Interviewer: What surface does this minibinder cover on its target, an EF-hand domain-containing protein from Pentapetalae?

The target sequence is MCNHMLEKLKHYEQVFKHFDENGDGKISPLELQRCVADIGRELSLAEAEAAVKYSDSDGDGFLGLEDFIRFVEGGEQEDKLKDLKEAFKMYEMEGSGCITPKSLKKMLSRMGESKSIDQCKNMIAQFDLDGDGVLNFDEFKVMMF

The starting binder is DEEDDENLSPEERLRRKIRRLVRLIAMLIFAKIWFELAGSKGLSPEEFRRLRAAFREFFFGNQ

Backbone model:
């Protein structure tokens, strides 16, 4: 088994675990709906059920890890870039054009993590190519790619 | 985006909508993981660059 494949699986398992609230190794339509609501978007239960049905290779009404990965990585490259930009916008929050220690702290808090401003400064510094204390979209892309 | 939706069947529009929502959530979580790893003593800068390159290769390929 290649180390490349193992690293990928580890990180997708962490993402998958966020959706899988009850820890049963599967994502239900209700869990999917809840995750979408948590980021301030809407998905009806009927829509969530349809999504699982389209991606559910074994037909049990739930998404396993491999089905989830396949679903997330599918689609057009253009849509992936648009979604990446949207994720950046949610981390910048105040429309400054950059992720700041303040906006990062707010976003992490929204996601259930309590971090200090100094911790957020250190996190940003690891990806801050021009040393200005913030991350622009190009730096965010490098971080994610 | 709206014009692209006009060219898709209702089923294709729903699939695209849901994929984009799920991927957005996944990207928010990936960013959180990367920020947390960067702020910890758990990985060296070299290990972190290797993990990031692996994600890029898998998610976007080299194309």
């Amino acid at each position: 088994m290649c180390n490349h494949m193992l690293e990928k699986l580890k990180h997708y398992e962490q993402v998958f675990k966020h959706f899988d609230e009850n820890g049963d190794g599967k994502i239900s339509p209700l869990e999917l709906q809840r995750c979408v609501a948590d980021i301030g978007r809407e998905l009806s239960l009927a829509e969530a059920e349809a999504a699982v049905k389209y991606s559910d290779s074994d037909g049990d009404g739930f998404l396993g890890l491999e089905d989830f990965i396949r679903f997330v990585e599918g689609g057009e490259q253009e849509d992936k870039l648009k979604d990446l930009k949207e994720a950046f916008k949610m981390y910048e929050m105040e429309g400054s054009g950059c992720i700041t220690p303040k906006s990062l702290k707010k976003m992490l808090s929204r996601m259930g993590e309590s971090k200090s401003i100094d911790q957020c400064k250190n996190m940003i510094a690891q990806f801050d190519l021009d040393g200005d204390g913030v991350l622009n979209f190009d730096e965010f892309k490098v971080m994610m790619f | 985006d709206e014009e692209d939706d006009e060219n898709l069947s209702p089923e294709e529009r729903l699939r695209r909508k849901i994929r984009r929502l799920v991927r957005l959530i996944a990207m928010l979580i990936f960013a959180k993981i990367w920020f947390e790893l960067a702020g910890s003593k758990g990985l060296s800068p070299e290990e972190f660059r290797r993990l990031r390159a692996a994600f890029r290769e898998f998610f976007f390929g080299n194309q």

Designer: A broad, largely hydrophobic surface with charged patches. The binder's first helix runs past the target's Phe71, Ile39 and Tyr91, while its second helix meets both ends of the target chain. All structures here are computed, as is every verdict on whether an edit helps, hurts or leaves binding alone; nothing is measured. Each variant is compared with the template, the best design so far.

Interviewer: What comes of editing the binder's glutamate 11 to lysine, leucine 14 to isoleucine and leucine 21 to serine?

Designer: The variant ranks about the same, so the template stays. Early in the first helix, position 11 loses its hydrogen bond to target Tyr54, while position 14 still meets target Glu47. The serine keeps target Val36 but drops Arg41. Those lost contacts seem dispensable here.

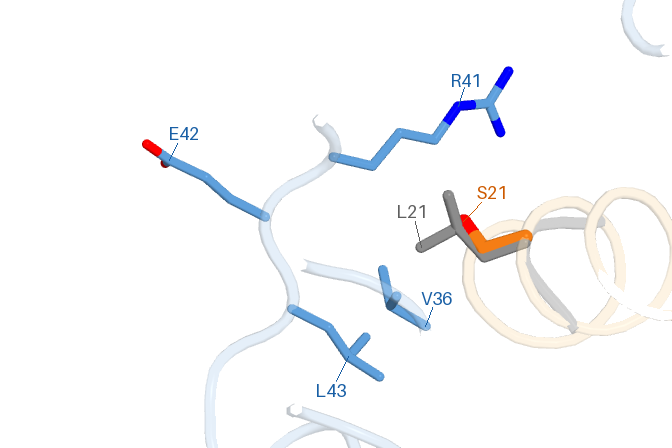
Leucine 21 to serine, with the old side chain gray, the new one orange, and target Val36, Arg41 and Leu43 blue. In every panel, a dashed line is a polar contact in that particular model; some don't hold up in repeat predictions, and the text doesn't count them.

Interviewer: And valine 22 to tryptophan, tryptophan 34 to methionine and phenylalanine 35 to tyrosine?

Designer: It ranks far worse, with no reliable placement on the target. Binder Val22 normally sits among target Phe19, Leu32, Phe68 and Phe71, and binder Phe35 fills a pocket including target Tyr91, Leu104 and Phe127. Added bulk or a buried hydroxyl could disrupt these greasy sites.

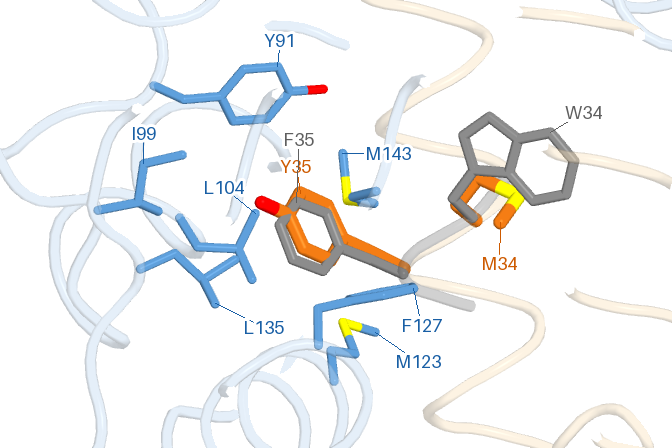
Phenylalanine 35 to tyrosine and tryptophan 34 to methionine, with target Tyr91, Phe127 and Met143.

Interviewer: What about methionine 27 to arginine, glutamate 57 to tryptophan and phenylalanine 60 to tyrosine?

Designer: That is a poorer predicted binder. Position 27 leaves target Asp83 and Leu84 for Met144. On the second helix, position 57 loses target His4, and position 60 loses target Gln77, Lys80 and Phe145. Any of these losses could contribute.

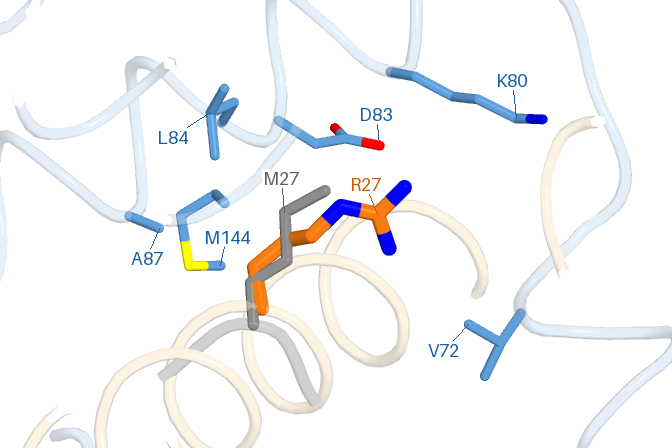
Methionine 27 to arginine, with target Asp83, Leu84 and Met144.

Interviewer: Phenylalanine 30 to alanine, phenylalanine 35 to serine and glutamate 36 to lysine?

Designer: This ranks far lower, and its position is uncertain. Lysine might relieve repulsion from target Glu113, but that probably cannot repay removing the rings that cover target His11 and Val15 and fill the Tyr91 pocket.

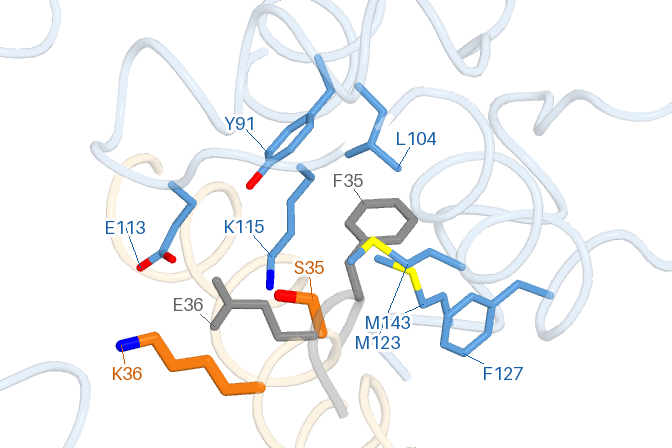
Phenylalanine 35 to serine and glutamate 36 to lysine, overlaid on the template's pose, with target Tyr91, Glu113 and Phe127.

Interviewer: How about isoleucine 18 to threonine, arginine 19 to leucine and phenylalanine 35 to valine?

Designer: A much poorer predicted binder, without a trustworthy complex. Threonine brings polarity to a site facing target Leu43 and Phe71, leucine cannot reproduce arginine's hydrogen bond to the target's Phe71 backbone, and valine may underfill the pocket.

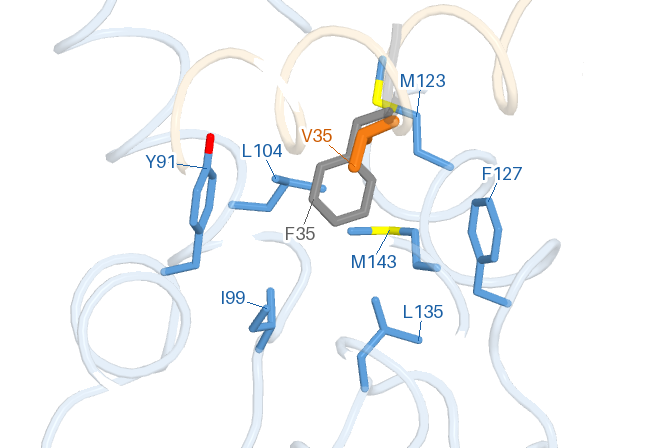
Phenylalanine 35 to valine, with target Tyr91, Leu104 and Phe127.

Interviewer: And glutamate 11 to phenylalanine, arginine 15 to leucine and phenylalanine 35 to alanine?

Designer: It ranks worse. Alanine keeps target Met123 and meets Leu108 and Lys115, abandoning most of the pocket. Binder Phe11 and Leu15 add hydrophobic contact around target Tyr54, which may explain why the fall is smaller than in the valine variant.

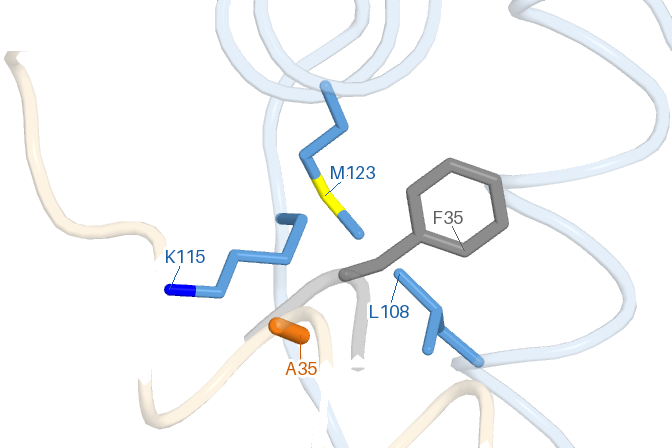
Phenylalanine 35 to alanine, with the old binder overlaid on the new pose, beside target Leu108, Lys115 and Met123.

Interviewer: What happens with phenylalanine 35 to tyrosine, arginine 56 to tyrosine and phenylalanine 60 to lysine?

Designer: The variant ranks far lower and has no dependable placement. Both second-helix edits replace residues touching target Phe145. The pocket edit is again a suspect, since burying a hydroxyl is costly, though its effect is not isolated.

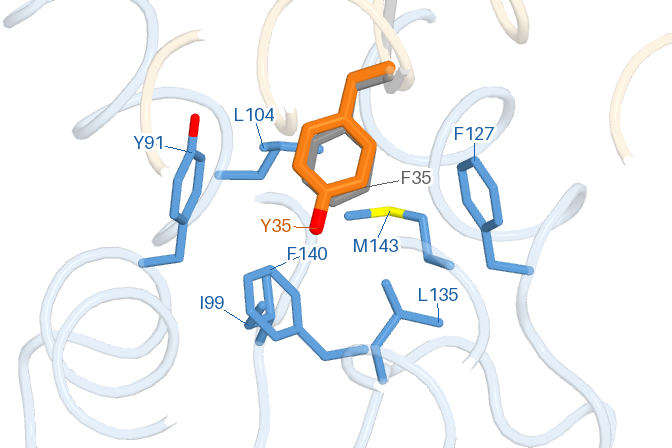
Phenylalanine 35 to tyrosine, with target Tyr91, Leu104 and Leu135.

Interviewer: Lysine 17 to arginine, isoleucine 18 to valine and lysine 32 to leucine?

Designer: The ranking is essentially unchanged, and the starting design remains the template. Arginine preserves the salt bridge to target Glu47, and valine still reaches target Leu43, Ala51 and Phe71. Leucine keeps target Leu108 and Met111 without the bridge to Glu113, suggesting that charge pair matters little.

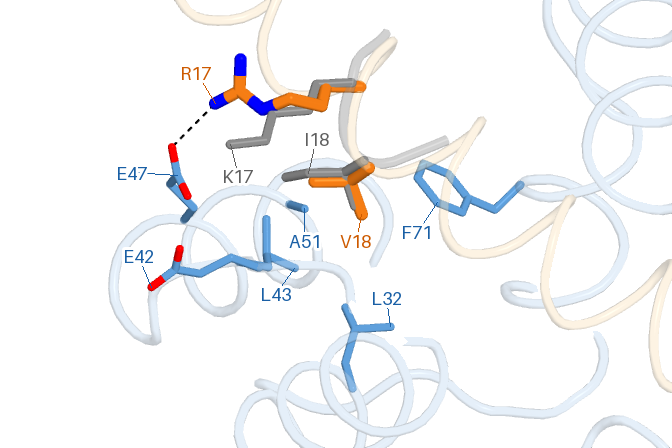
Isoleucine 18 to valine and lysine 17 to arginine, with target Leu43, Glu47 and Phe71.

Interviewer: What about leucine 14 to glutamate, phenylalanine 30 to tryptophan and phenylalanine 48 to tryptophan?

Designer: It ranks better, and all three edits enter the template. Binder Trp30 keeps target His11 and Val15 and adds Tyr12 and Met144, spanning both ends of the target chain. That wider reach plausibly outweighs placing binder Glu14 near the like charge of target Glu47. On the second helix, Trp48 still rests against target Phe127.

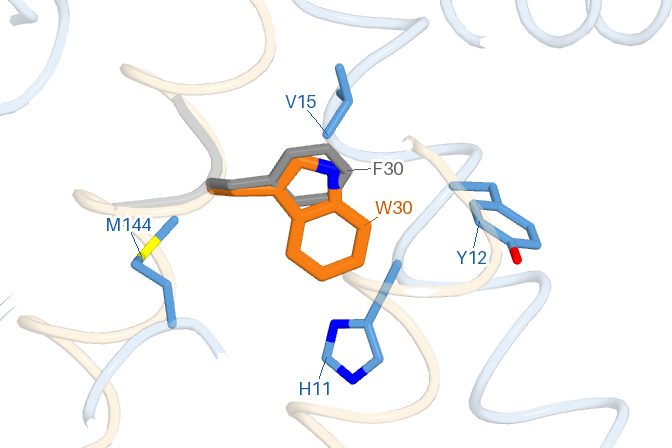
Phenylalanine 30 to tryptophan, with target His11, Tyr12, Val15 and Met144.

Interviewer: And arginine 15 to leucine, lysine 32 to glutamine and arginine 52 to asparagine?

Designer: That ranks about level, so nothing carries forward. Leucine adds target Ala51, while asparagine gives up target Met143. Glutamine loses the bridge to target Glu113 but holds Leu108 and Met111, again suggesting that position 32 needs no charge.

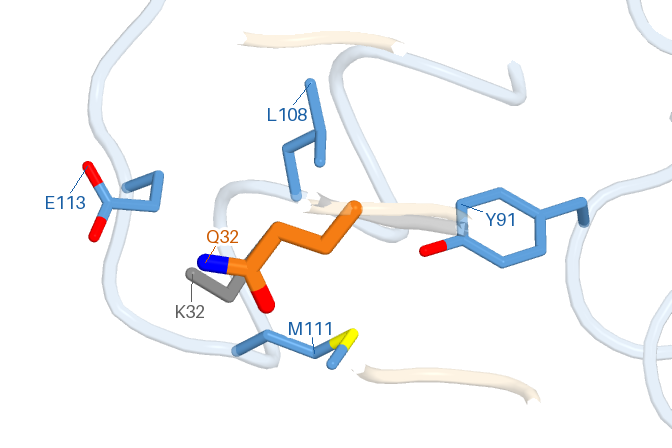
Lysine 32 to glutamine, with target Leu108, Met111 and Glu113.

Interviewer: Suppose lysine 32 to glutamine comes with tryptophan 34 to methionine and leucine 51 to phenylalanine?

Designer: This is a better predicted binder and becomes the template. Glutamine behaves as before. Binder Met34 still touches target Met143 but loses the hydrogen bond to its backbone and the contact with target Met144. In the second helix, Phe51 meets target His11, as leucine does. The contacts do not explain the gain.

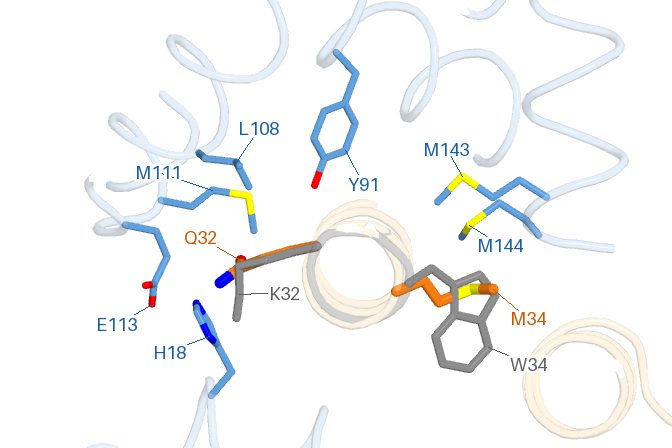
Lysine 32 to glutamine and tryptophan 34 to methionine, with target Leu108, Met111 and Met143.

Interviewer: How about arginine 15 to methionine, glutamine 32 to alanine and phenylalanine 59 to tyrosine?

Designer: It ranks far worse. Alanine no longer reaches target Leu108 and Met111, while binder Tyr59 only grazes target Val72 and loses the backbone hydrogen bond to target Lys80. Methionine's added contacts with target Ala50 and Ala51 apparently cannot compensate.

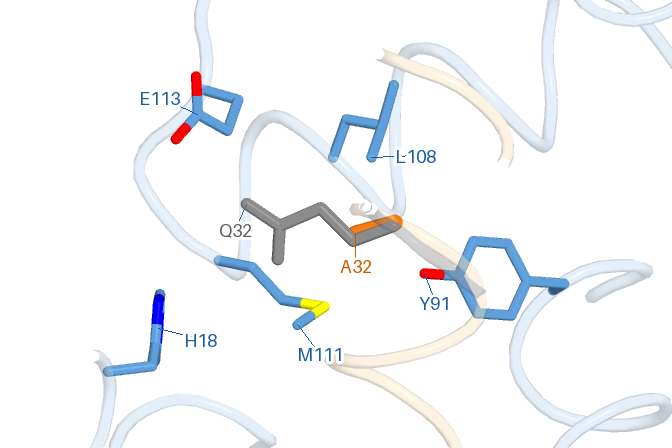
Glutamine 32 to alanine, with target Tyr91, Leu108 and Met111.

Interviewer: Arginine 23 to alanine, leucine 28 to isoleucine and alanine 54 to valine?

Designer: The variant ranks lower. Removing the arginine costs a salt bridge to target Asp83 and hydrogen bonds to the target backbone at Val72 and Gly74, a likely cause. Isoleucine also loses target Met107, although valine gains target Lys8 and Tyr12.

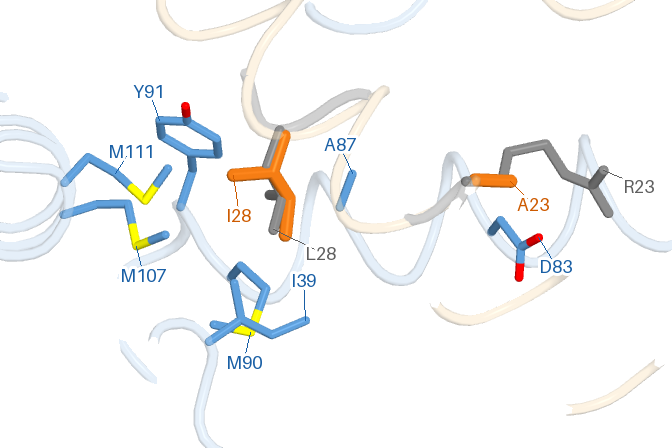
Leucine 28 to isoleucine and arginine 23 to alanine, with target Asp83, Tyr91 and Met107.

Interviewer: What of arginine 20 to glycine, leucine 28 to tyrosine and phenylalanine 35 to valine?

Designer: A far poorer predicted binder, whose placement is unresolved. Glycine cannot bridge to target Asp79 and Asp83 and may loosen the first helix. Tyrosine could crowd the site around target Met90, and the pocket by target Phe127 again loses its binder ring.

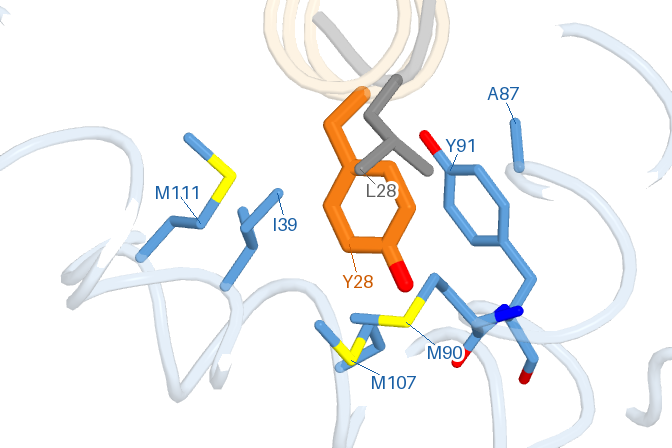
Leucine 28 to tyrosine, with target Ile39, Met90 and Tyr91.

Interviewer: And arginine 19 to valine, leucine 28 to tyrosine and alanine 31 to leucine?

Designer: It ranks much lower. Valine loses the hydrogen bond to the target's Phe71 backbone. Both enlarged side chains lie against target Tyr91, and binder Met34 and Phe35 lose target Met143, as though extra bulk displaces the helix.

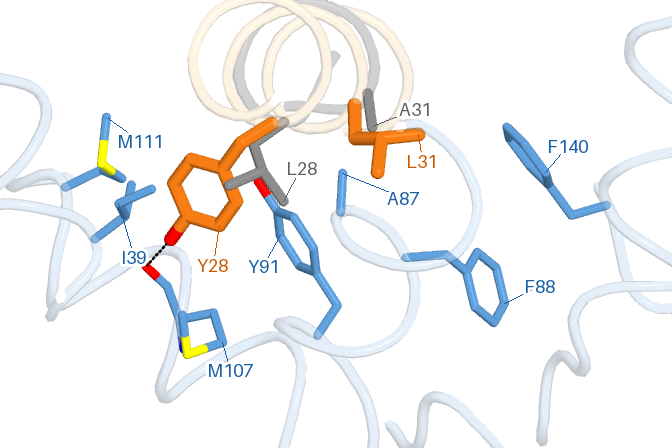
Leucine 28 to tyrosine and alanine 31 to leucine, with target Ala87, Tyr91 and Phe140.

Interviewer: What about arginine 15 to leucine, tryptophan 30 to tyrosine and tryptophan 48 to phenylalanine?

Designer: This ranks far worse. Binder Tyr30 keeps target Met144 but loses His11, Tyr12 and Val15, and binder Phe48 lacks tryptophan's hydrogen bond to the target's Met143 backbone. The leucine edit also appears in a variant that ranks level, so suspicion falls on the lost tryptophans.

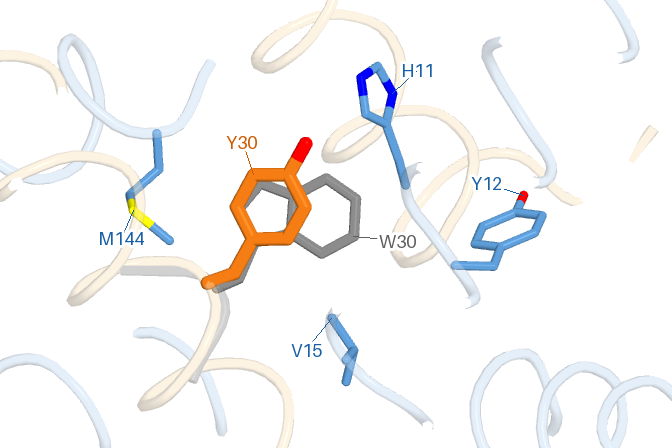
Tryptophan 30 to tyrosine, with target His11, Tyr12, Val15 and Met144.

Interviewer: Isoleucine 29 to leucine, glutamine 32 to tyrosine and arginine 52 to tryptophan?

Designer: That makes a much poorer predicted binder. Position 29 loses target Val15, His18 and Phe19, suggesting that side-chain branching matters there. Position 52 loses target Met143 and Met144. The tyrosine's new hydrogen bond to target Glu113 does not rescue the variant.

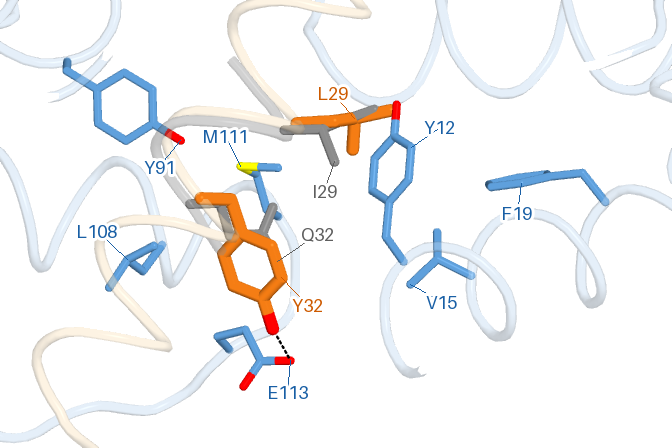
Glutamine 32 to tyrosine and isoleucine 29 to leucine, with target Val15, Phe19 and Glu113.

Interviewer: How about arginine 20 to tyrosine, arginine 23 to tyrosine and tryptophan 48 to valine?

Designer: It ranks far lower, with no convincing bound arrangement. Tyrosines cannot replace the salt bridges to target Asp79 and Asp83, and valine is probably too short to cover target Phe127 and Met143.

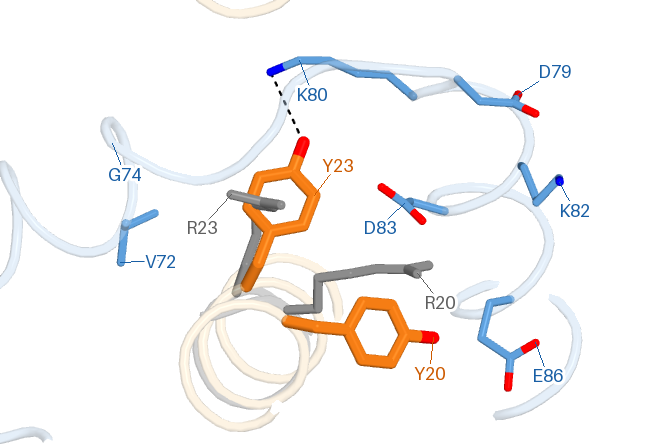
Arginine 23 to tyrosine and arginine 20 to tyrosine, with target Val72, Asp79 and Asp83.

Interviewer: And leucine 21 to serine, glutamine 32 to lysine and phenylalanine 58 to valine?

Designer: The variant ranks far worse. On the second helix, position 58 keeps target Tyr12 and gains Lys8 but loses Phe68, Ile69 and Val72. Serine hydrogen-bonds to target Arg41, and lysine restores the bridge to target Glu113. Both residues are tolerated in earlier designs, which points toward the missing ring.

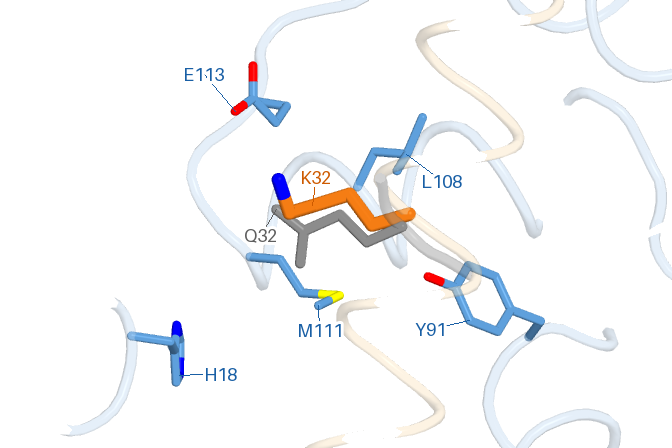
Glutamine 32 to lysine, with target Leu108, Met111 and Glu113.

Interviewer: Which design comes out best overall?

Designer: The template carrying leucine 14 to glutamate, phenylalanine 30 to tryptophan, lysine 32 to glutamine, tryptophan 34 to methionine, phenylalanine 48 to tryptophan and leucine 51 to phenylalanine. It ranks far better than the start, and its interface is predicted with confidence.

Its sequence is DEEDDENLSPEERERRKIRRLVRLIAMLIWAQIMFELAGSKGLSPEEWRRFRAAFREFFFGNQ

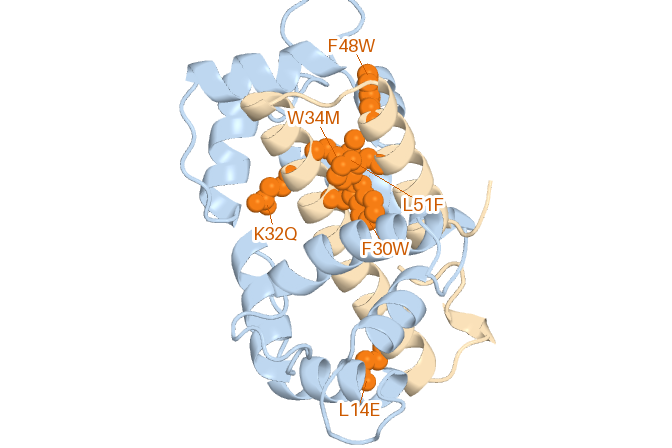
The whole final complex, with the target pale blue, the binder pale orange and side chains that differ from the start as orange spheres.

Interviewer: So what does this target want from a binder?

Designer: The predictions favor a closely fitted hydrophobic face on the binder's first helix: Phe35 in the pocket, a broad Trp30, a small Ala31, and aliphatic Val22, Leu28 and Ile29. Position 32 seems to need enough length to reach target Leu108 and Met111, with charge optional. Binder Arg20 and Arg23 suit the acidic patch at target Asp79 and Asp83, while the second helix contributes aromatic Trp48, Phe58, Phe59 and Phe60.

Because the edits come in groups, each preference is an inference. Binder positions 11, 14 and 17 look tolerant. The predictions argue against replacing the binder's Phe35, even with tyrosine, enlarging its residues 22, 28 or 31, shrinking its rings at 30, 48 or 58, or removing the arginines that face the acidic patch.